Biochemist: The target is methylated-DNA--[protein]-cysteine S-methyltransferase from an uncultured Helicobacter species: MVLVKCVLTPIGKLYVGAENEQIVALDMSRLEGDEASNHPLLCEAARQLEAYFSKKLRTFSLPLNPSGSAFQKAVWRELCAIPYGEVRSYQEIACAVGNAKASRAVGNANNKNPLMIIVPCHRVLSHSYHTLGFSPKALGGYAFGLETKQYLLRLEGVL

The starting nanobody, numbered sequentially along its chain, is: ELQLVESGGGLVQAGGSLTVSCAASGFTFSKFLTGWSRQAPGKERELVAAINPNGRTNYADTVKGRFTISRDNAKNTLYLQMNSLKPEDTAMYYCAKLQPSGPDQTWYWGQGTQVTVSG

Predicted structure:
Amino acid sequence: MVLVKCVLTPIGKLYVGAENEQIVALDMSRLEGDEASNHPLLCEAARQLEAYFSKKLRTFSLPLNPSGSAFQKAVWRELCAIPYGEVRSYQEIACAVGNAKASRAVGNANNKNPLMIIVPCHRVLSHSYHTLGFSPKALGGYAFGLETKQYLLRLEGVL
Amino acid sequence: ELQLVESGGGLVQAGGSLTVSCAASGFTFSKFLTGWSRQAPGKERELVAAINPNGRTNYADTVKGRFTISRDNAKNTLYLQMNSLKPEDTAMYYCAKLQPSGPDQTWYWGQGTQVTVSG
């Protein structure tokens, strides 16, 4: 059973989901599940999100259980290794997961990330950022909208 | 070697009090999200209290006002003071520590200590 809490943030309402004492979802879209806004794990997640948006937290410490394929999880693990305030290209992530030719598959895995922000898919950009800087073209796509990606990167001091 | 050892469980009458403790080795409690979960027979495991590195606490509604989580950093020990105990508090109580492992971060549990509330 998924327990759900809505958290107001500078980018709008975020929905945090927990199951089996682990965080399984963080999304801008409403989640299926039971409202549990006083659940201690969801309250701790909300507190960490508030600290992140206030620039008082750089690394999330929450029990996580994102559902996905072995490849997707390998990508998400490499995303979590990107330090706050840094970025990587899709190609760099593909190299890190052991398949330098898998940049498009990395992009697909990035877009399937169930835990926005906590698994920092917003920190992955087009390889062209090395030459074009942080123009809209170099930022690439983002499952939660380019404006949201820009906000998160600006908050982290990238932009 | 990482270890969590719970102690202090036992039989107590309804309305009574009990403190359970958890001694840790191989890591420092104050650096991690830690807490107490319980599991009664036939029920799902329930996180009842948590304390983060900054010392902030959260409690499940079922225990709020009756239970107090605390941490002694010098002894590297986590405590749960349980007051006004009810028969429905009967459960195995587990000390928990968040393991840092990327997107697979999850709880590491001790072996548990049984708390039984009679009456």
């Amino acid at each position: 059973m998924v327990l759900v809490k809505c958290v107001l943030t500078p980018i709008g309402k975020l929905y945090v989901g927990a199951e089996n004492e682990q965080i399984v979802a963080l999304d801008m879209s409403r989640l299926e599940g039971d409202e549990a806004s006083n659940h201690p794990l969801l309250c701790e997640a909300a507190r960490q999100l508030e600290a992140y948006f206030s620039k008082k937290l750089r690394t999330f410490s929450l029990p996580l259980n994102p559902s996905g394929s072995a490849f997707q999880k390998a990508v998400w693990r490499e995303l979590c290794a990107i330090p706050y305030g840094e970025v990587r290209s899709y190609q760099e992530i593909a190299c890190a997961v052991g398949n330098a030719k898998a940049s498009r598959a990395v992009g697909n895995a990035n877009n399937k990330n169930p835990l926005m922000i906590i698994v920092p898919c917003h920190r992955v950009l087009s390889h062209s950022y090395h030459t074009l800087g942080f123009s809209p073209k170099a930022l690439g796509g983002y499952a939660f909208g380019l404006e949201t990606k820009q906000y998160l990167l600006r908050l982290e001091g990238v932009l | 070697e990482l270890q969590l050892v719970e102690s202090g469980g036992g039989l107590v009458q309804a309305g009574g009090s009990l403190t359970v403790s958890c001694a840790a080795s191989g890591f420092t409690f104050s650096k991690f999200l830690t807490g107490w979960s319980r599991q009664a027979p036939g029920k799902e495991r329930e996180l009842v209290a948590a304390i983060n590195p900054n010392g902030r606490t959260n409690y499940a509604d079922t225990v709020k006002g009756r239970f107090t989580i605390s941490r002694d950093n010098a002894k590297n020990t986590l405590y749960l003071q349980m007051n006004s105990l009810k028969p429905e508090d009967t459960a195995m109580y587990y000390c928990a520590k968040l393991q840092p492992s990327g997107p697979d971060q999850t709880w590491y549990w001790g072996q548990g200590t049984q708390v039984t509330v009679s009456g």

Structural biologist: Every structure and binding outcome here is a prediction, with nothing measured.

Biochemist: What do N52Y and T57D do in the binder's CDR2?

Structural biologist: Predicted affinity is far lower. N52 hydrogen-bonds to target E44, while T57 only grazes target R47. Tyrosine may be too bulky to keep that bond, but the variant cannot be placed reliably, and either mutation could be responsible.

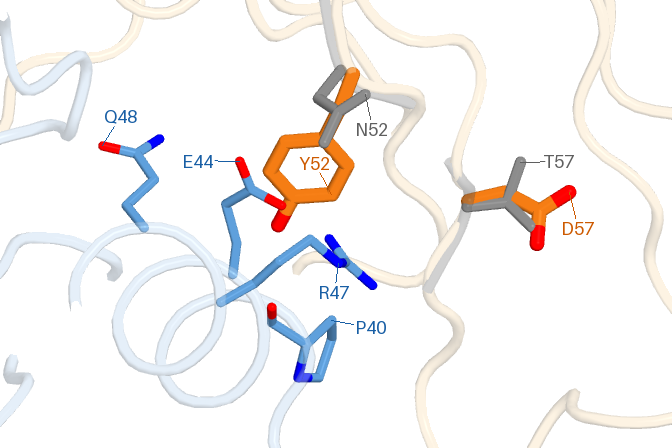
N52Y and T57D overlaid on the earlier pose, with old side chains gray, new ones orange, and target P40, E44 and R47 blue. These views use one predicted model apiece and draw its polar contacts as dashes; the description keeps to bonds found in a majority of the models.

Biochemist: And L33Q, in CDR1?

Structural biologist: It is predicted to destabilize the complex severely. L33 rests against target E44, and glutamine leaves no convincing binding arrangement. Leucine's nonpolar shape may suit the carbon stretch of that glutamate.

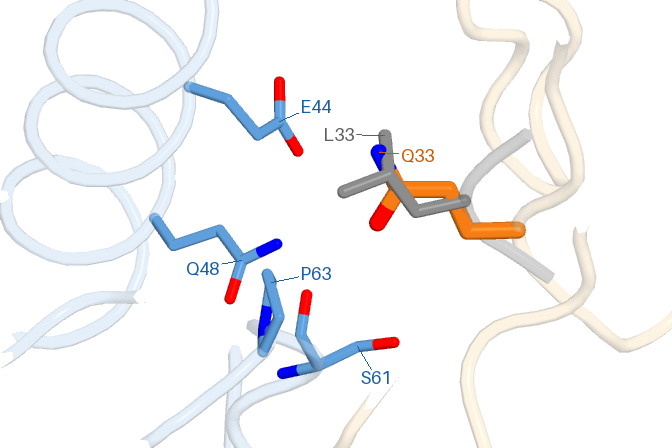
L33Q with target E44, Q48, S61 and P63.

Biochemist: How does G102D fare in CDR3?

Structural biologist: It is far inferior by the score. Glycine only brushes target L64 and C80, and the variant's placement is uncertain, so contacts explain little. The loop may lack room for a charged side chain.

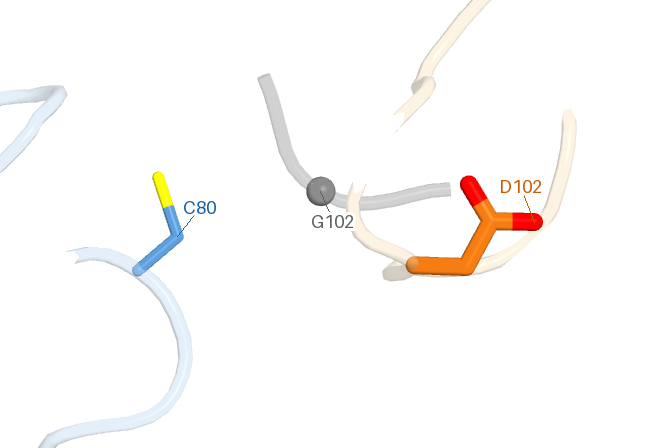
G102D beside target C80.

Biochemist: What about N52K with L98M and T106N in CDR3?

Structural biologist: That is predicted to be very harmful. In the baseline, N52 hydrogen-bonds to target E44, T106 to target Q22, and L98 nestles against target S61, L62 and P63. Lysine might seem suited to E44, but no dependable complex emerges, and the three effects cannot be separated.

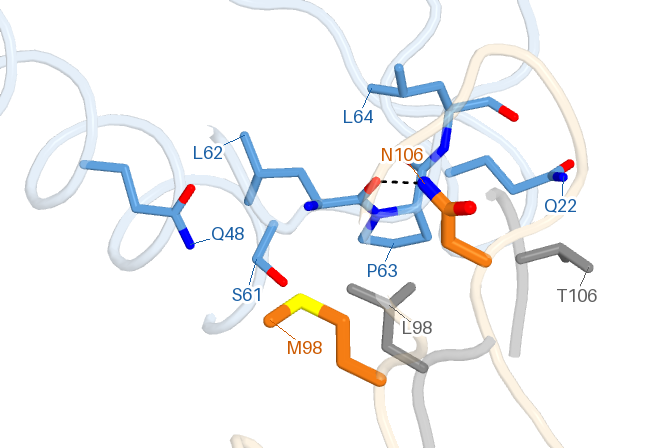
L98M and T106N with target Q22, S61, L62 and P63.

Biochemist: Suppose CDR3 takes G102P, T106E and W107R.

Structural biologist: Predicted affinity is much lower, so the starting design remains the baseline. W107 lies against target E21 and P63 and hydrogen-bonds to E21's backbone. Losing its ring or stiffening the loop with proline could hurt, though there is no trustworthy new pose to check.

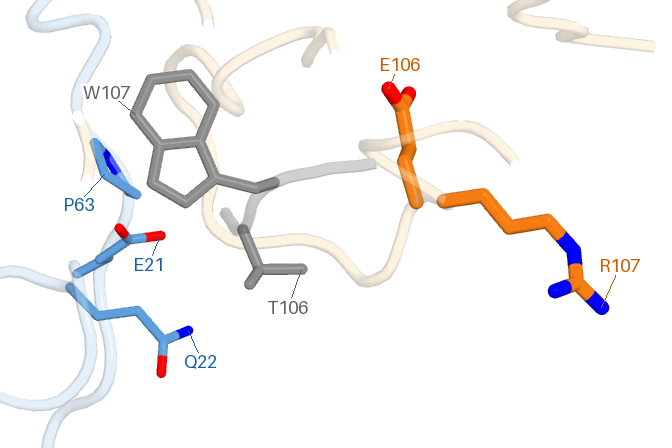
W107R and T106E overlaid on the earlier pose, near target E21, Q22 and P63.

Biochemist: What does P103S do in that loop?

Structural biologist: It is predicted to stabilize the complex, and it enters the baseline. Proline leans on target W76, R77 and C80, whereas serine hydrogen-bonds to R77's backbone. In this context, the polar bond may outweigh the lost packing.

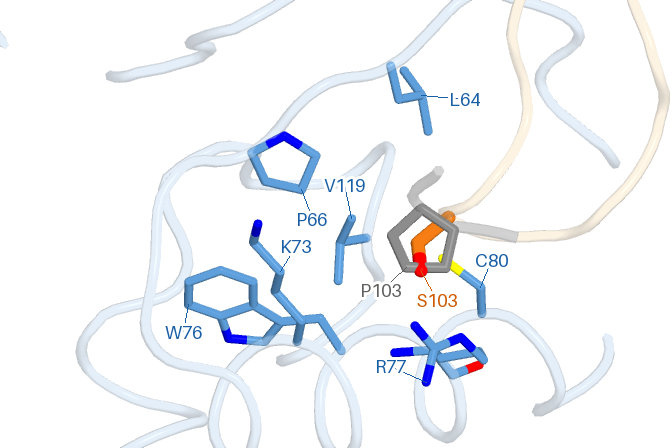
P103S with target W76, R77 and C80.

Biochemist: And next door, D104F?

Structural biologist: Predicted affinity is higher, and the mutation is kept. Aspartate's salt bridge to target R77 gives way to a ring lying against target P66, W76, R77 and C80. Covering this largely nonpolar patch seems worth more than the charge pair.

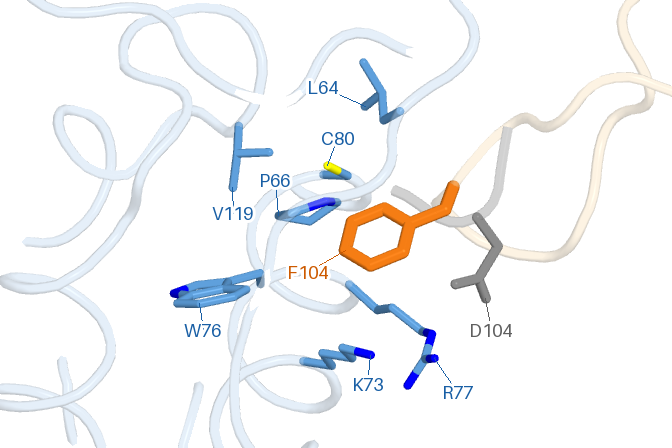
D104F with target P66, W76, R77 and C80.

Biochemist: What if S103P now restores the proline?

Structural biologist: It is predicted to be harmless but no gain, so serine stays. The hydrogen bond to target R77's backbone goes, contact with R77 remains, and packing against target C80 appears. Beside binder F104, the trade looks even.

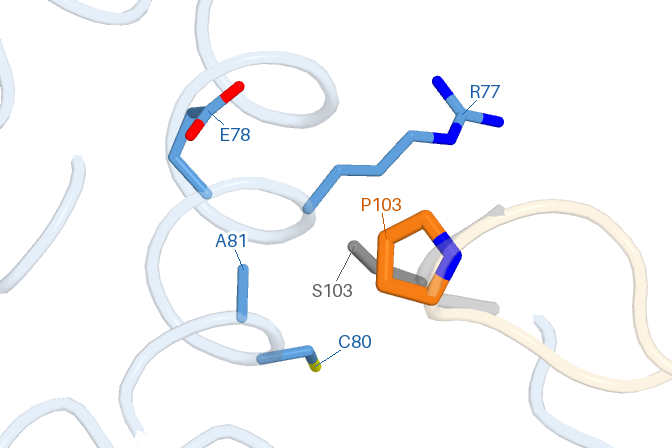
S103P with target R77 and C80.

Biochemist: How about R56D and N58L in CDR2, plus F104I?

Structural biologist: They tie with the baseline by the score and are not kept. D56 removes a positive charge near target R47 but hardly reaches it. Binder position 58 keeps target P40 and swaps C43 for E44, while I104 keeps target R77 and C80 but loses P66 and W76. Elsewhere, binder Q105 gains packing against target S61, and binder N52 loses its packing against E44. Gains and losses may cancel.

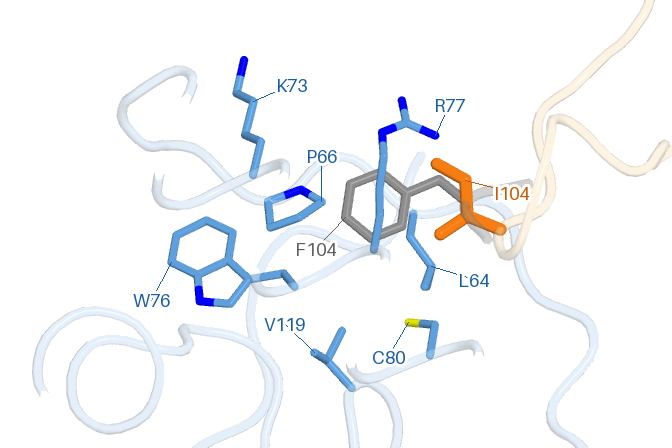
F104I with target P66, W76, R77 and C80.

Biochemist: What does T106E do alone?

Structural biologist: Predicted affinity is essentially unchanged, and threonine stays. By now T106 only skims target Q22, P63 and L64, and glutamate is similarly loose beside target P63 and R77. This suggests G102P or W107R drove the earlier loss, although the baseline differs.

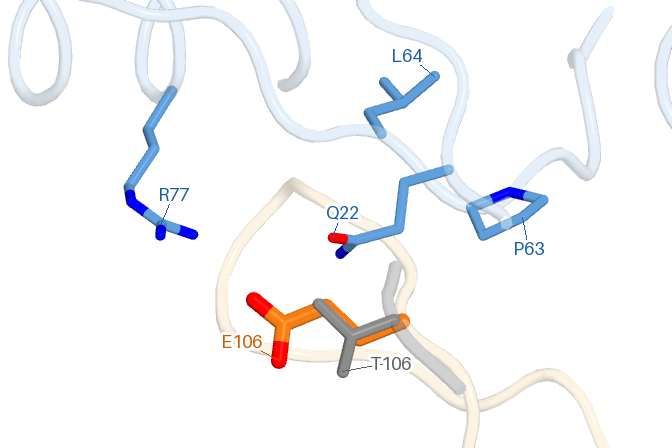
T106E with target Q22, P63, L64 and R77.

Biochemist: And L33R paired with L98I?

Structural biologist: The pair is predicted to destabilize the complex greatly. The leucines sit against target E44 and the S61 to P63 stretch, respectively, and the variant has no credible placement. Arginine's length or isoleucine's branching may spoil the fit, despite E44's opposite charge to arginine.

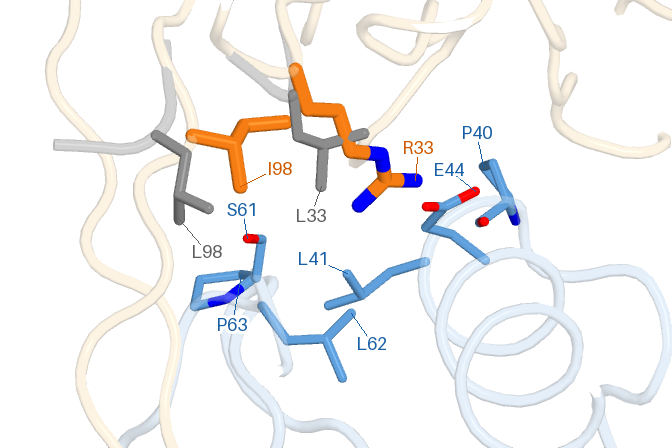
L33R and L98I overlaid on the earlier pose, near target E44, S61, L62 and P63.

Biochemist: What comes of N54E and N58Y in CDR2?

Structural biologist: This step is superior by the score and becomes the baseline. N54 has no lasting contact, but E54 forms a salt bridge with target R47. Y58 retains asparagine's contacts with target P40 and C43, adding packing and a hydrogen bond to target E44. Either or both could supply the gain.

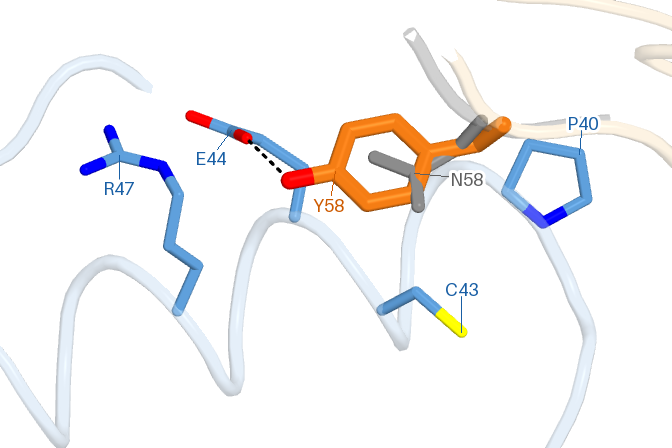
N58Y with target P40, C43, E44 and R47.

Biochemist: What about L33I, Y59L and L98I, one in each CDR?

Structural biologist: Together they are predicted to be very harmful. Y59 only grazes target N38 and P40, so the leucines, with their closer contacts, are likelier causes. Isoleucine branches nearer the backbone and may fit poorly, but the new complex is too uncertain to tell.

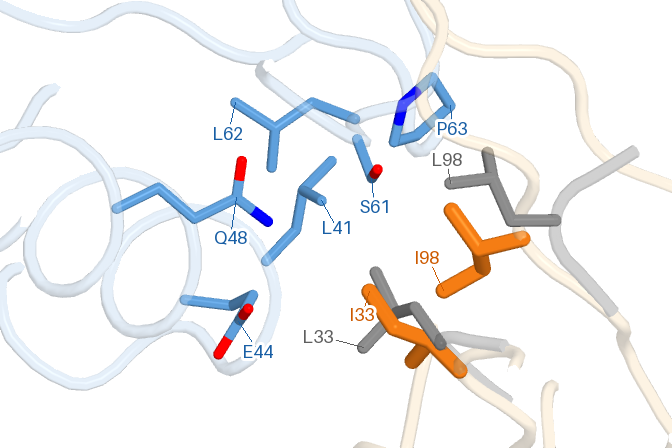
L98I and L33I overlaid on the earlier pose, near target E44, S61, L62 and P63.

Biochemist: And E54Q, Y58L and T106K?

Structural biologist: Predicted affinity is far lower, so the baseline stands. Q54 loses the salt bridge to target R47, and L58 loses target C43 and the hydrogen bond to E44. Binder N52 also lets go of E44, and binder D61 of target N38. K106 hydrogen-bonds to target Q22, N65 and the L64 backbone, and binder F104 reaches target K73, but these apparently cannot offset the CDR2 losses.

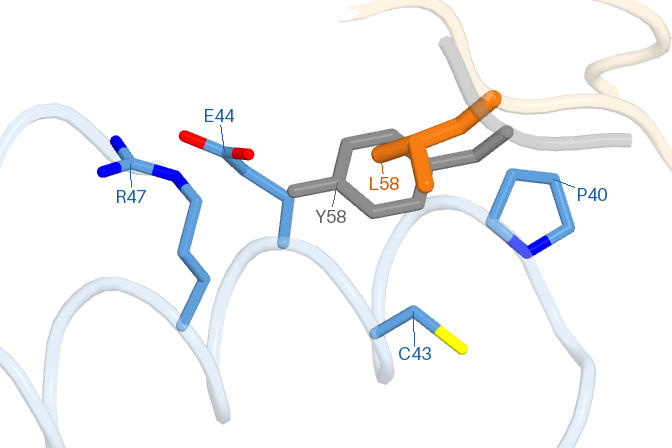
Y58L with target P40, C43, E44 and R47.

Biochemist: How does Q105H fare in CDR3?

Structural biologist: It is predicted to be neutral, and glutamine stays. Histidine trades a hydrogen bond to target F60's backbone for packing against target S61. Both keep the backbone-to-backbone bond with target L64, which may explain the tolerance.

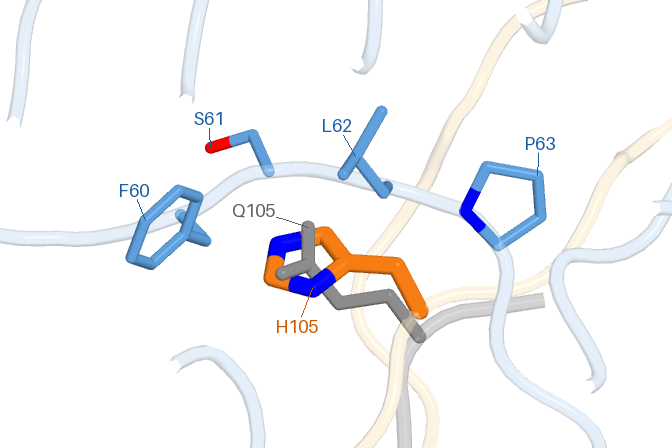
Q105H with target F60, S61, L62 and P63.

Biochemist: What about T34S in CDR1, with Q99D and S103P in CDR3?

Structural biologist: The combination is predicted to be helpful, and all three are kept. Binder positions 34 and 99 have no persistent target contact before or after. Serine rests on target R77, and proline adds C80. Since S103P alone is neutral in an earlier step, the contacts do not clearly explain this gain.

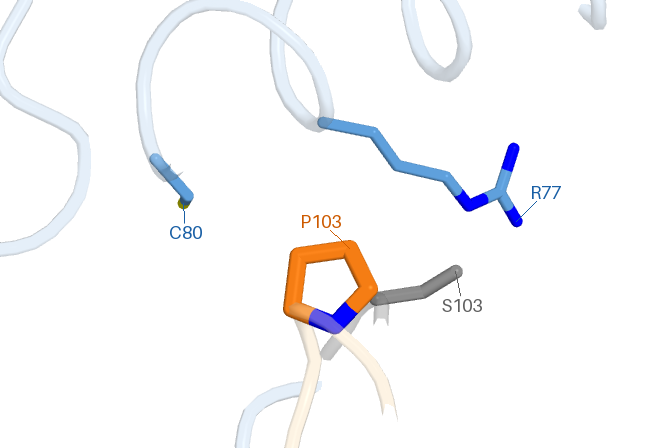
S103P beside target R77 and C80.

Biochemist: Which design comes out best overall?

Structural biologist: That one, with much higher predicted affinity than the start. It carries T34S, N54E, N58Y, Q99D and D104F, with proline back at 103: ELQLVESGGGLVQAGGSLTVSCAASGFTFSKFLSGWSRQAPGKERELVAAINPEGRTYYADTVKGRFTISRDNAKNTLYLQMNSLKPEDTAMYYCAKLDPSGPFQTWYWGQGTQVTVSG

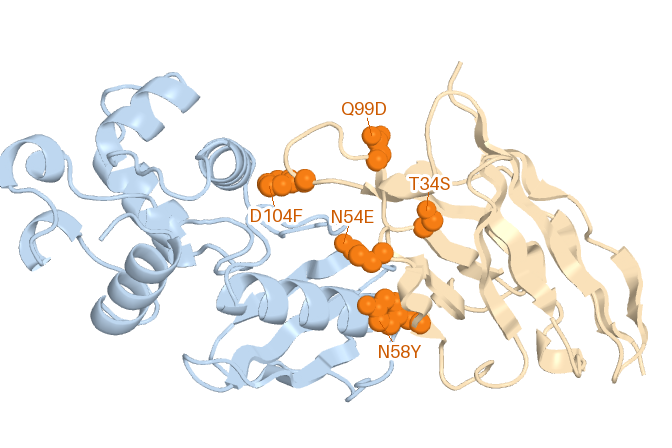
The final complex, with the target pale blue, the binder pale orange and side chains that differ from the start as orange spheres.

Biochemist: So what does this target want from a binder?

Structural biologist: Along the target helix bearing P40, C43, E44 and R47, the predictions favor a binder with an acid at 54, a hydrogen-bonding aromatic at 58, a small polar asparagine at 52 and leucine at 33. In CDR3, they favor leucine at 98 against target S61 to P63, and a large hydrophobic residue at 104 over target L64, P66, W76, R77 and C80.

Binder W107 and framework residues S37, R45, E46, L47 and W109 surround target E21, though the framework is never varied. Binder positions 103, 105 and 106 look more forgiving.

The predictions argue against glutamine at 33 and aspartate at 102. They also discourage replacing binder N52, L98 or W107, or giving up E54 and Y58 together, although those warnings rest on combined mutations.